# Mutations in a minibinder against the TonB C-terminal region

The target was the C-terminal region of a Flavobacteriaceae TonB protein.

Target sequence: MKKALVFLLLVTVFSCKYFEAEKIASEDILNEELKSFNWNTVDAYPAFASCETLSSKEDRKACFENTLATHIAETFLAHRFIVTQSINDTVVMEFSVSEKGILALNHIKVDSLTIHEIPTIKTVLQESLETLPEIFPAIKRDQPVKTTFTLPLIVSVAE

Starting binder sequence: MKKGKVNIQIFMFSASKKGGEYMFNAVFARNDGVIKEELSAEEFAKRLLKLSEKNLKKAVALILKNMEDEEAKKEIIEKIKELRKELQ

The predicted pose of the binder on its target:
């Protein structure tokens, strides 16, 4: 009986740990801290040169997102990561584009199992940005402004 | 334990209206390359629902927070609800 009670207490401690992890991730996702302009408040989104000729605000946003996402995906795939355990993670990538068009990946939230299986994951994501073409900053009231945004990167095991 | 290759998926925050329908963007990286897809609301919701519940919650929250078009958000939410109901 006493040993079963100790085992149950250990299980509840682990459950508390998982609850705290989910709370932290929820706060990171839902509590957006803005010292810069939100996408919703700018007159023009950030753009790569290849997107500059598009006339629609929505088409320009899609072009920026697709170009960035494709670049990250190509870089990640080129590393041909192999894992030994099943992983299934939503990696949260927090970006900013400065008034001068400098893209920065300010925070990367990654689960511990994912880091264990892919120890270079943060470095690879940071390095992917080094080969991107020039970015034109967001515009508000005819002025370049800093913007922030986040992208979820779902990492899972094939087959 | 077997070794496994890693897949990635990136769901975008943009939606555009083409031919009276909202279209959504996603990027997938698998063994045979990177695929960029323009998806209907139903297809986009089906892809999201393949995620674990934990990943679905995180991904949807981020997508909806950053997606500007309120009607597009409603359409995605409605499709998710419809498809989950069918799975029960």

All structures and binding outcomes below were predicted by computation, and none was measured.

## Trial 1: Leu51Phe/Leu62Asp

Each trial was compared with its parent, the best design so far, which here was the starting binder. Binder Leu51 rested against target Ile154, and binder Leu62, in the second helix, against target Val92 and Pro152. In the model, Leu51Phe/Leu62Asp left the binder far worse at binding, and the pair was dropped.

Phe51 still reached Ile154, but Asp62 left its nonpolar partners to hydrogen-bond with target Thr150, and the pose shifted. A carboxylate probably suited that patch poorly, although neither mutation was tested alone.

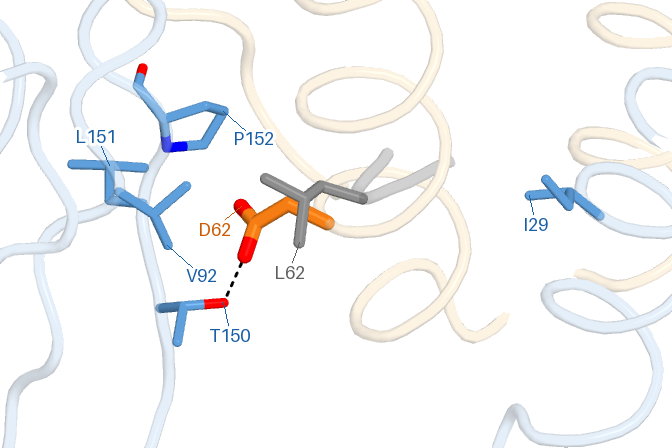
Leu62Asp near target Val92, Thr150 and Pro152, with the old side chain gray, the new one orange and target residues blue. In every panel, a dashed line is a polar contact in that particular model; the description keeps to bonds found in a majority of the models.

## Trial 2: Lys5Tyr

Binder Lys5, in the N-terminal loop, formed a backbone-to-backbone hydrogen bond with target Ala158. The Lys5Tyr variant showed no predicted gain or loss and was not retained.

Tyr5 kept the bond and added contacts with target Arg80 and Ile82. The main chain, rather than the side chain, seemed to matter here.

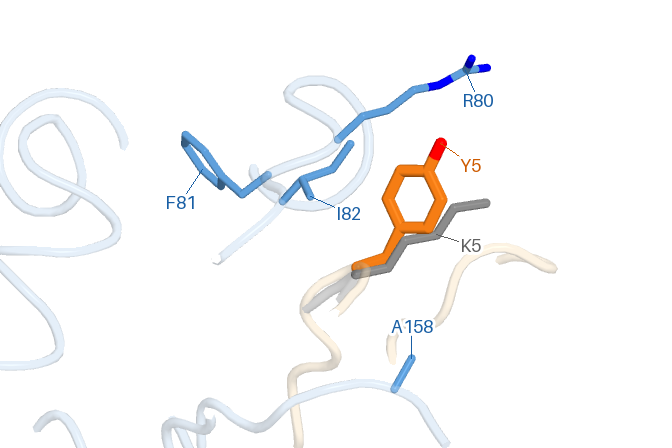
Lys5Tyr with target Arg80, Phe81, Ile82 and Ala158.

## Trial 3: Leu51Arg/Leu62Lys

Positive charges replaced the binder leucines that met target Ile154 (Leu51) and Val92 and Pro152 (Leu62). Once Leu51Arg/Leu62Lys was introduced, the predicted interaction weakened, so the parent stayed.

Arg51 only grazed target Asn88 and Ile154, while Lys62 turned to target Thr90. The pose moved, and binder Val6 lost target Phe76. Charged side chains were likely poor substitutes on these nonpolar surfaces.

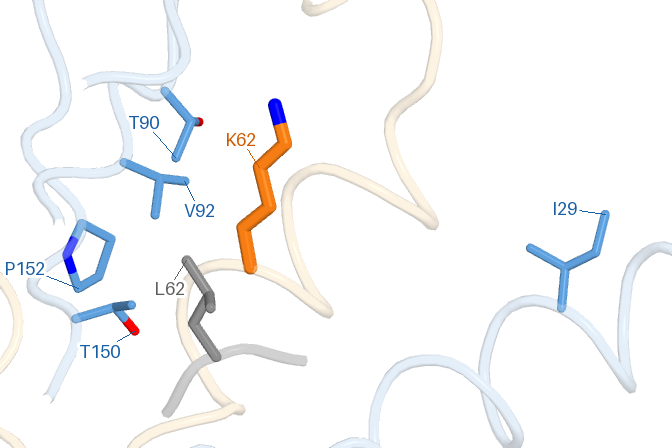
Leu62Lys with target Thr90, Val92, Thr150 and Pro152.

## Trial 4: Val34Lys/Leu62Phe

Binder Val34, in the fourth strand, lay against Ala73 and Glu74 of a target helix, while binder Leu62 covered target Val92 and Pro152. With Val34Lys/Leu62Phe, predicted affinity fell sharply, and the variant was rejected.

Lys34 found no stable partner despite the nearby glutamate, and Phe62 kept only Pro152 in a shifted pose. Losing the valine's compact nonpolar contact may have contributed, but the two effects could not be separated.

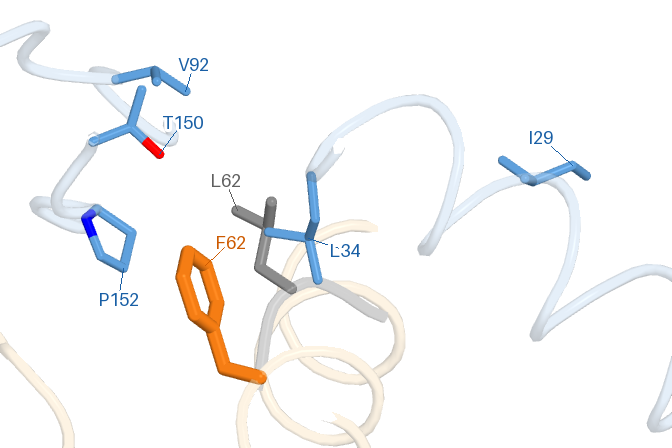
Leu62Phe with target Val92, Thr150 and Pro152.

## Trial 5: Lys5Arg

This mutation preserved the charge of binder Lys5, whose backbone bonded to target Ala158. The computed effect of Lys5Arg on binding was neutral, and lysine remained.

The backbone bond survived a shift in pose. As with tyrosine, the result suggested that the identity of this side chain mattered little.

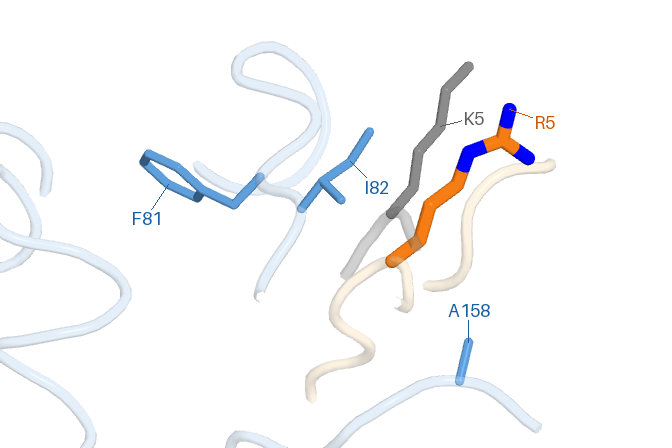
Lys5Arg with target Phe81, Ile82 and Ala158.

## Trial 6: Leu51His/Lys57Gly

Binder Leu51 contacted target Ile154, whereas binder Lys57, in the second helix, had no lasting target contact. With Leu51His/Lys57Gly in place, predicted binding was weaker than for the parent, which was kept.

His51 merely brushed target Asn88, Ile154 and Ser156, and Gly57 brushed target Ser26. In the altered pose, binder Asn55 lost hydrogen bonds to target Asn88 and Thr90. Either the reduced nonpolar contact or a helix loosened by glycine could have been responsible.

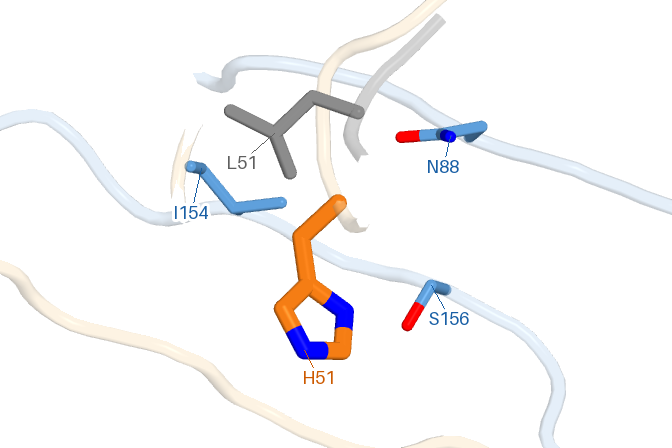
Leu51His with target Asn88, Ile154 and Ser156, the old binder superimposed on the new pose.

## Trial 7: Asn25Thr

Binder Asn25, in the third strand, lay against target Asn66 and hydrogen-bonded to it. Asn25Thr appeared to make the modelled binder worse at binding and was discarded.

Thr25 hardly reached target Asn66, and the pose shifted. Threonine is polar but shorter than asparagine, so it probably could not span the gap that the amide had bridged.

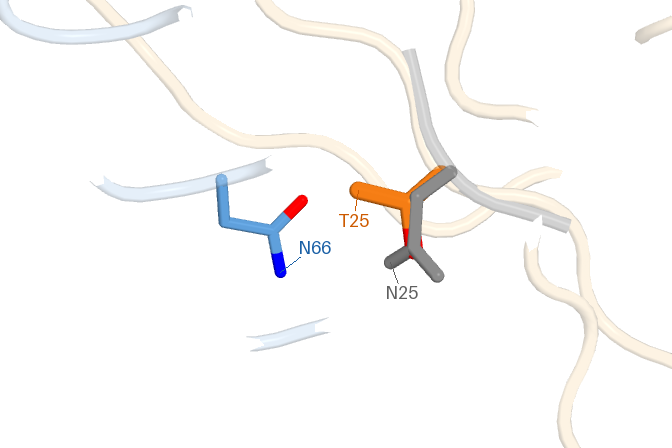
Asn25Thr with target Asn66, the old binder superimposed on the new pose.

## Trial 8: Asn55Thr

Binder Asn55, in the second helix, hydrogen-bonded to target Asn88 and to both the side chain and backbone of Thr90, and also touched Asp89. The Asn55Thr variant was predicted to bind far worse and was dropped.

Thr55 kept a bond to Thr90 and touched target Ile154, but lost Asn88 and the Thr90 backbone. Farther away, binder Ser14 lost its backbone bond to target Glu65. An amide can donate and accept hydrogen bonds through separate atoms, and a hydroxyl apparently could not reproduce that network.

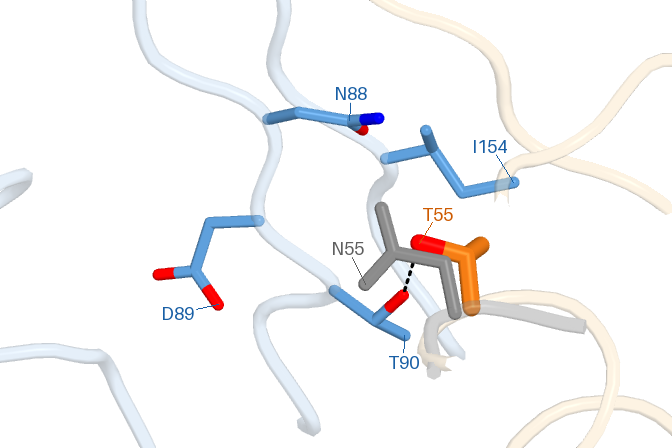
Asn55Thr with target Asn88, Asp89, Thr90 and Ile154.

## Trial 9: Lys58Thr/Leu62Phe

Binder Lys58 leaned on target Thr90, one helical turn from binder Leu62 and its contacts with target Val92 and Pro152. After Lys58Thr/Leu62Phe was introduced, the modelled interaction weakened, and the parent stood.

Thr58 retained Thr90, and Phe62 spanned Val92, Pro152 and target Thr150, although binder Phe13 lost target Leu151. The contacts did not clearly explain the decline. Threonine's low helix propensity was one possible cause.

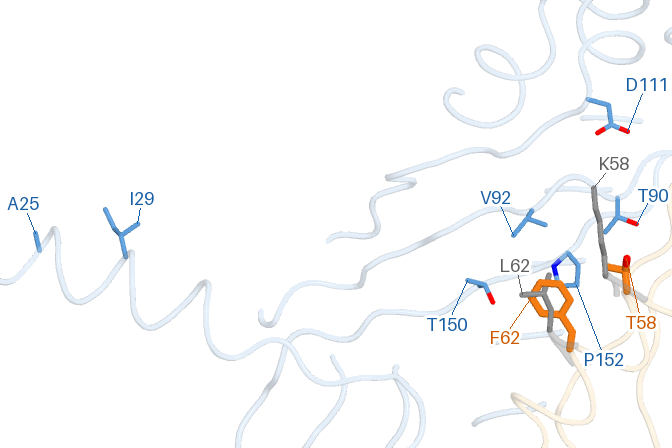
Lys58Thr/Leu62Phe with target Thr90, Val92, Thr150 and Pro152.

## Trial 10: Val34Ile

This mutation added a carbon to binder Val34, which contacted target Ala73 and Glu74. With Val34Ile, predicted affinity stayed about where it was, so valine was kept.

Ile34 held both contacts and extended to target Leu77. The site seemed to accept a slightly larger branched nonpolar residue without rewarding it.

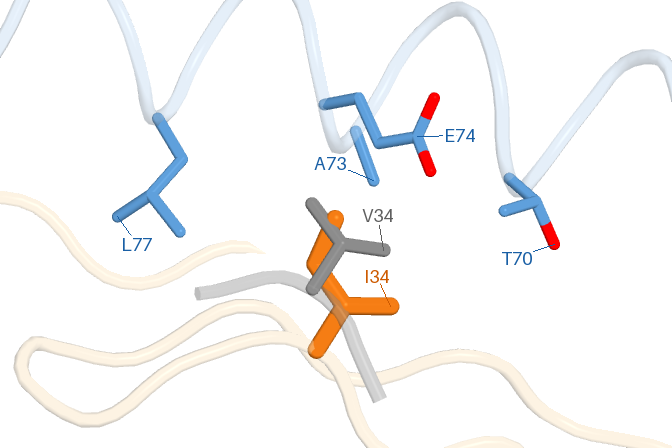
Val34Ile with target Thr70, Ala73, Glu74 and Leu77.

## Trial 11: Asn55Glu/Lys65Thr

Binder Asn55 bonded to target Asn88 and Thr90, while binder Lys65 only skimmed target Leu30. The predicted effect of Asn55Glu/Lys65Thr was strongly unfavorable, and the pair was rejected.

Glu55 had no persistent contact, Thr65 met target Lys35, and the displaced binder lost the contact between its Phe11 and target Ile154. Glutamate cannot donate the amide's hydrogen bonds and may have been repelled by target Asp89, though a role for Thr65 was not excluded.

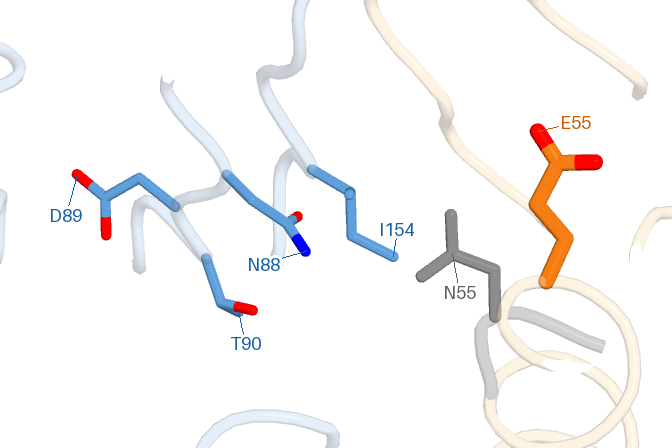
Asn55Glu with target Asn88, Asp89, Thr90 and Ile154.

## Trial 12: Ser16Ile/Asn31Glu

Binder Ser16, in the second strand, made marginal contact with target Asp59, as did binder loop residue Asn31 with target Ala158. With Ser16Ile/Asn31Glu in place, predicted binding was stronger, and this variant became the parent.

Ile16 settled against target Ala62, while Glu31 only grazed target Leu77. The pose adjusted, and binder Asn66 gained a bond to the backbone of target Thr150. Added nonpolar contact from the strand-favoring isoleucine was a plausible reason, but it was not isolated.

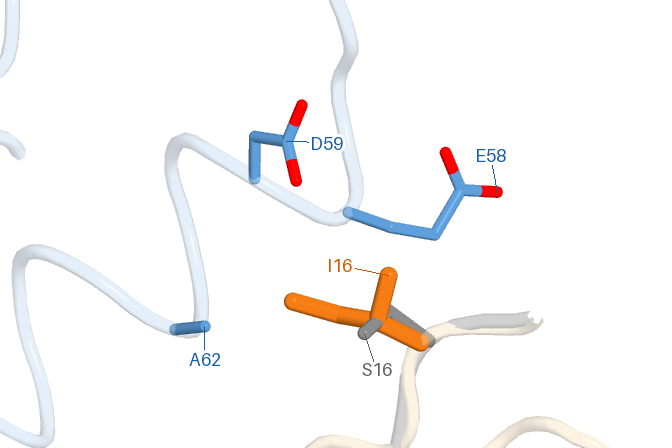
Ser16Ile with target Glu58, Asp59 and Ala62, the old binder superimposed on the new pose.

## Trial 13: Ala61Tyr/Asn66Trp

In the new parent, binder Ala61 touched target Glu33. Binder Asn66 lay against target Trp39 and Phe149 and bonded to the side chain and backbone of Thr150. In the model, Ala61Tyr/Asn66Trp left the binder worse at binding and was not adopted.

Trp66 contacted target Trp39, Thr148, Phe149 and Thr150 but lost the hydrogen bonds, and Tyr61 scarcely reached target Ile29. Binder Phe13 also lost target Lys61, Glu65 and Phe149. Aromatic bulk apparently failed to make up for these losses.

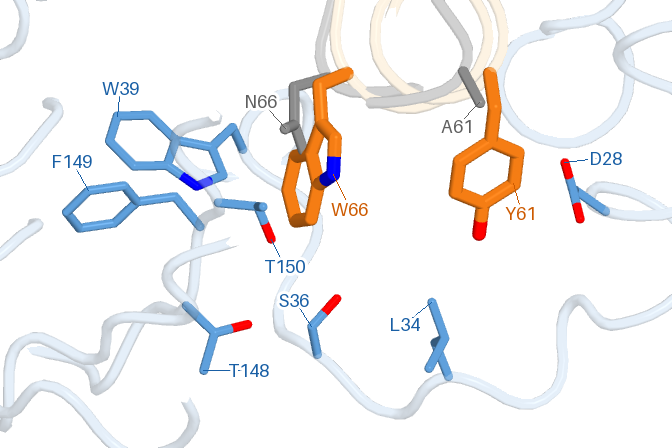
Ala61Tyr/Asn66Trp with target Trp39, Thr148, Phe149 and Thr150, the old binder superimposed on the new pose.

## Trial 14: Val6Asp

Binder Val6, in the first strand, nestled among target Phe76, Phe81 and Val83. The Val6Asp variant was predicted to bind far worse and was discarded.

Asp6 formed a salt bridge with target Arg80 instead. The pose changed, and the backbone bonds from binder Gly4 to target Val83 and from binder Lys5 to target Ala158 broke, with Lys5 now pairing with Val83. The hydrophobic cluster probably excluded the charge and pushed this segment out of register.

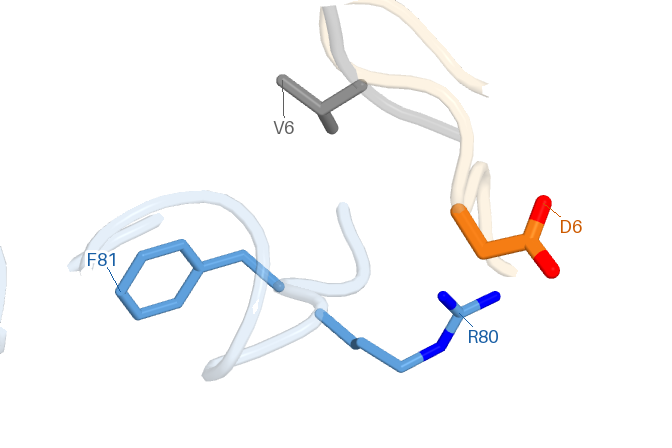
Val6Asp with target Arg80 and Phe81, the old binder superimposed on the new pose.

## Trial 15: Met12Leu

Binder Met12, in the loop after the first strand, lay along target Glu65, Asn66 and Ala69. Once Met12Leu was introduced, the predicted interaction strengthened, and the mutation was carried forward.

Leu12 touched the same residues, so its own contacts did not explain the gain. Binder Val6 gained target Val155, and binder Phe13 exchanged target Lys61 and Glu65 for Pro152. The less flexible leucine may have steadied the loop.

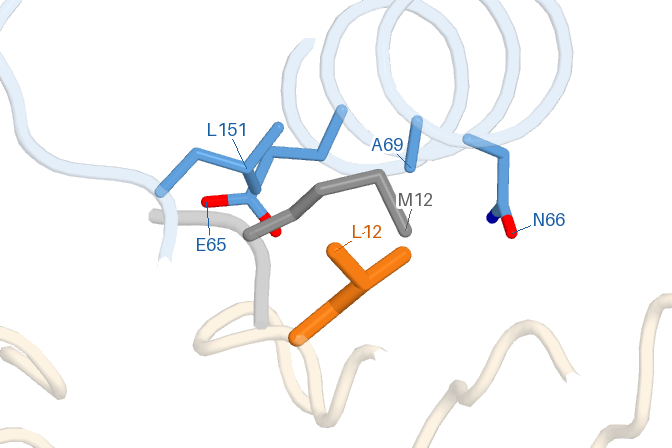
Met12Leu with target Glu65, Asn66, Ala69 and Leu151.

## Trial 16: Asn55Thr/Lys57Trp

Binder Asn55 still bonded to target Asn88 and Thr90, while binder Lys57 lightly touched target Ile24. With Asn55Thr/Lys57Trp, computed affinity fell steeply, and the parent was retained.

Thr55 formed different bonds, involving the Asn88 backbone and its own, and Trp57 lay across target Ser26, Ile29 and Leu30. The pose shifted, and binder Phe13 and Ser14 lost backbone bonds to target Glu65. Since Asn55Thr alone had also fared badly, it was the likelier cause.

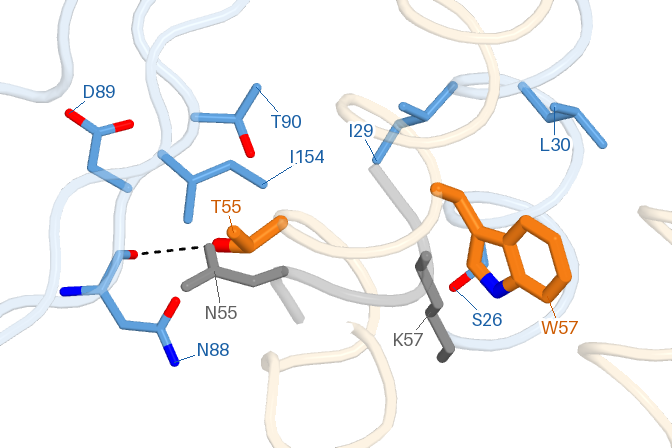
Asn55Thr/Lys57Trp with target Ser26, Ile29, Leu30, Asn88 and Thr90.

## Trial 17: Arg30Asp/Leu62Phe

Binder Arg30, in the third strand, grazed target Leu77, and binder Leu62 now contacted only target Pro152. The predicted effect of Arg30Asp/Leu62Phe was favorable, and the variant became the parent.

Asp30 remained peripheral, while Phe62 covered target Val92, Thr150 and Pro152. Binder Asn55 lost its bond to the target Thr90 backbone. The ring may have restored coverage that leucine had lost. However, Phe62 had also appeared in the poorer variants of trials 4 and 9, so any benefit may have depended on context, or come from Asp30.

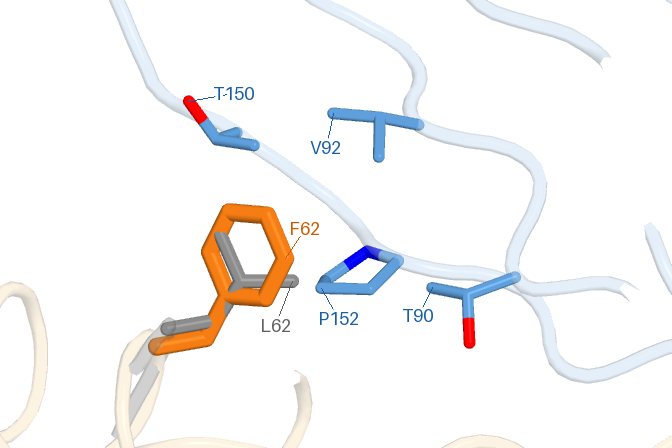
Leu62Phe with target Thr90, Val92, Thr150 and Pro152.

## Trial 18: Ile8Tyr/Lys36Glu

Binder Ile8, in the first strand, fitted against target Ala73, Phe76 and Leu153, while binder Lys36 skimmed target Asn66 and Thr70. With Ile8Tyr/Lys36Glu in place, predicted binding was far weaker than for the parent, and the pair was dropped.

Glu36 gained hydrogen bonds to target Asn66 and Thr70. Tyr8 traded Ala73 for target Val155, binder Val6 lost target Phe76, and binder Phe13 lost its backbone bond to target Glu65. The larger ring may have crowded the hydrophobic site, although it was not tested alone.

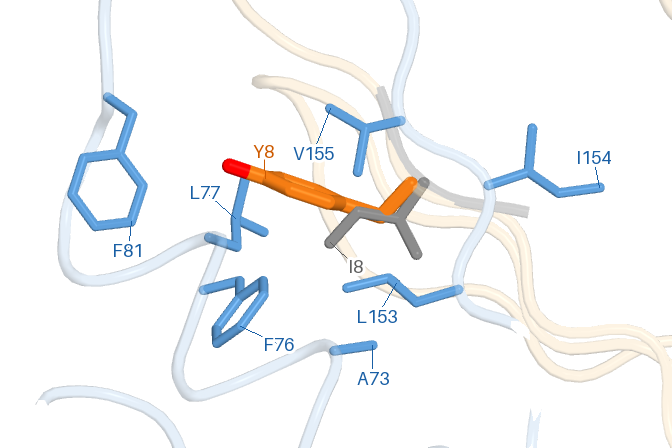
Ile8Tyr with target Ala73, Phe76, Leu153 and Val155.

## Final design

The best design, from trial 17, carried Met12Leu/Ser16Ile/Arg30Asp/Asn31Glu/Leu62Phe. It was predicted to bind far better than the starting binder, and its interface was modelled with confidence.

Final binder sequence: MKKGKVNIQIFLFSAIKKGGEYMFNAVFADEDGVIKEELSAEEFAKRLLKLSEKNLKKAVAFILKNMEDEEAKKEIIEKIKELRKELQ

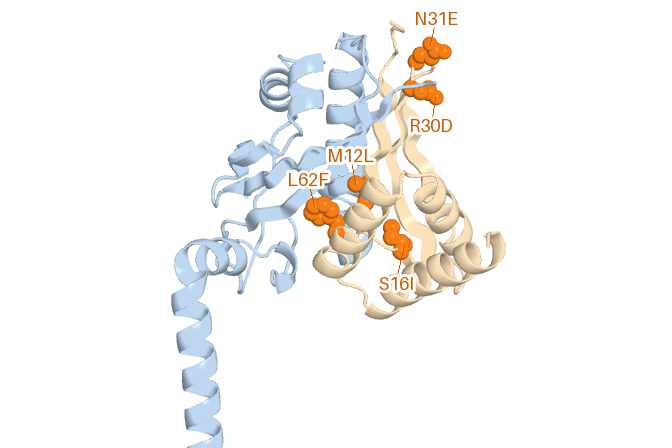
The final complex, with the target pale blue, the binder pale orange and side chains that differ from the start as orange spheres.

## What the predictions favored

The predictions favored a binder strand paired with the target's C-terminal strand, through backbone bonds from binder Asn7 to target Ser156 and from binder Gln9 to target Ile154. Branched nonpolar side chains at binder positions 6, 8 and 10 covered the surface formed by target Ala69, Ala73, Phe76, Phe81, Val83 and Leu153. Along the adjoining target helix, leucine was preferred to methionine at binder position 12, isoleucine at 16 accompanied a gain, and valine or isoleucine served at 34.

Binder positions 51 and 62 appeared to suit nonpolar residues, with leucine against target Ile154 and leucine or, in the final context, phenylalanine over target Val92 and Pro152. The favored polar contacts were amides: binder Asn25 for target Asn66, and binder Asn55 for target Asn88 and Thr90. Binder position 5, bonded through its backbone, tolerated both substitutions tried.

The predictions argued most directly against a charge at binder position 6 and threonine at 25 or 55. Paired mutations also cautioned against charges at 34, 51, 55 and 62 and large rings at 8, 61 and 66. New salt bridges or extra contacts generally did not compensate in the models when the existing hydrophobic fit or hydrogen bonds were disrupted.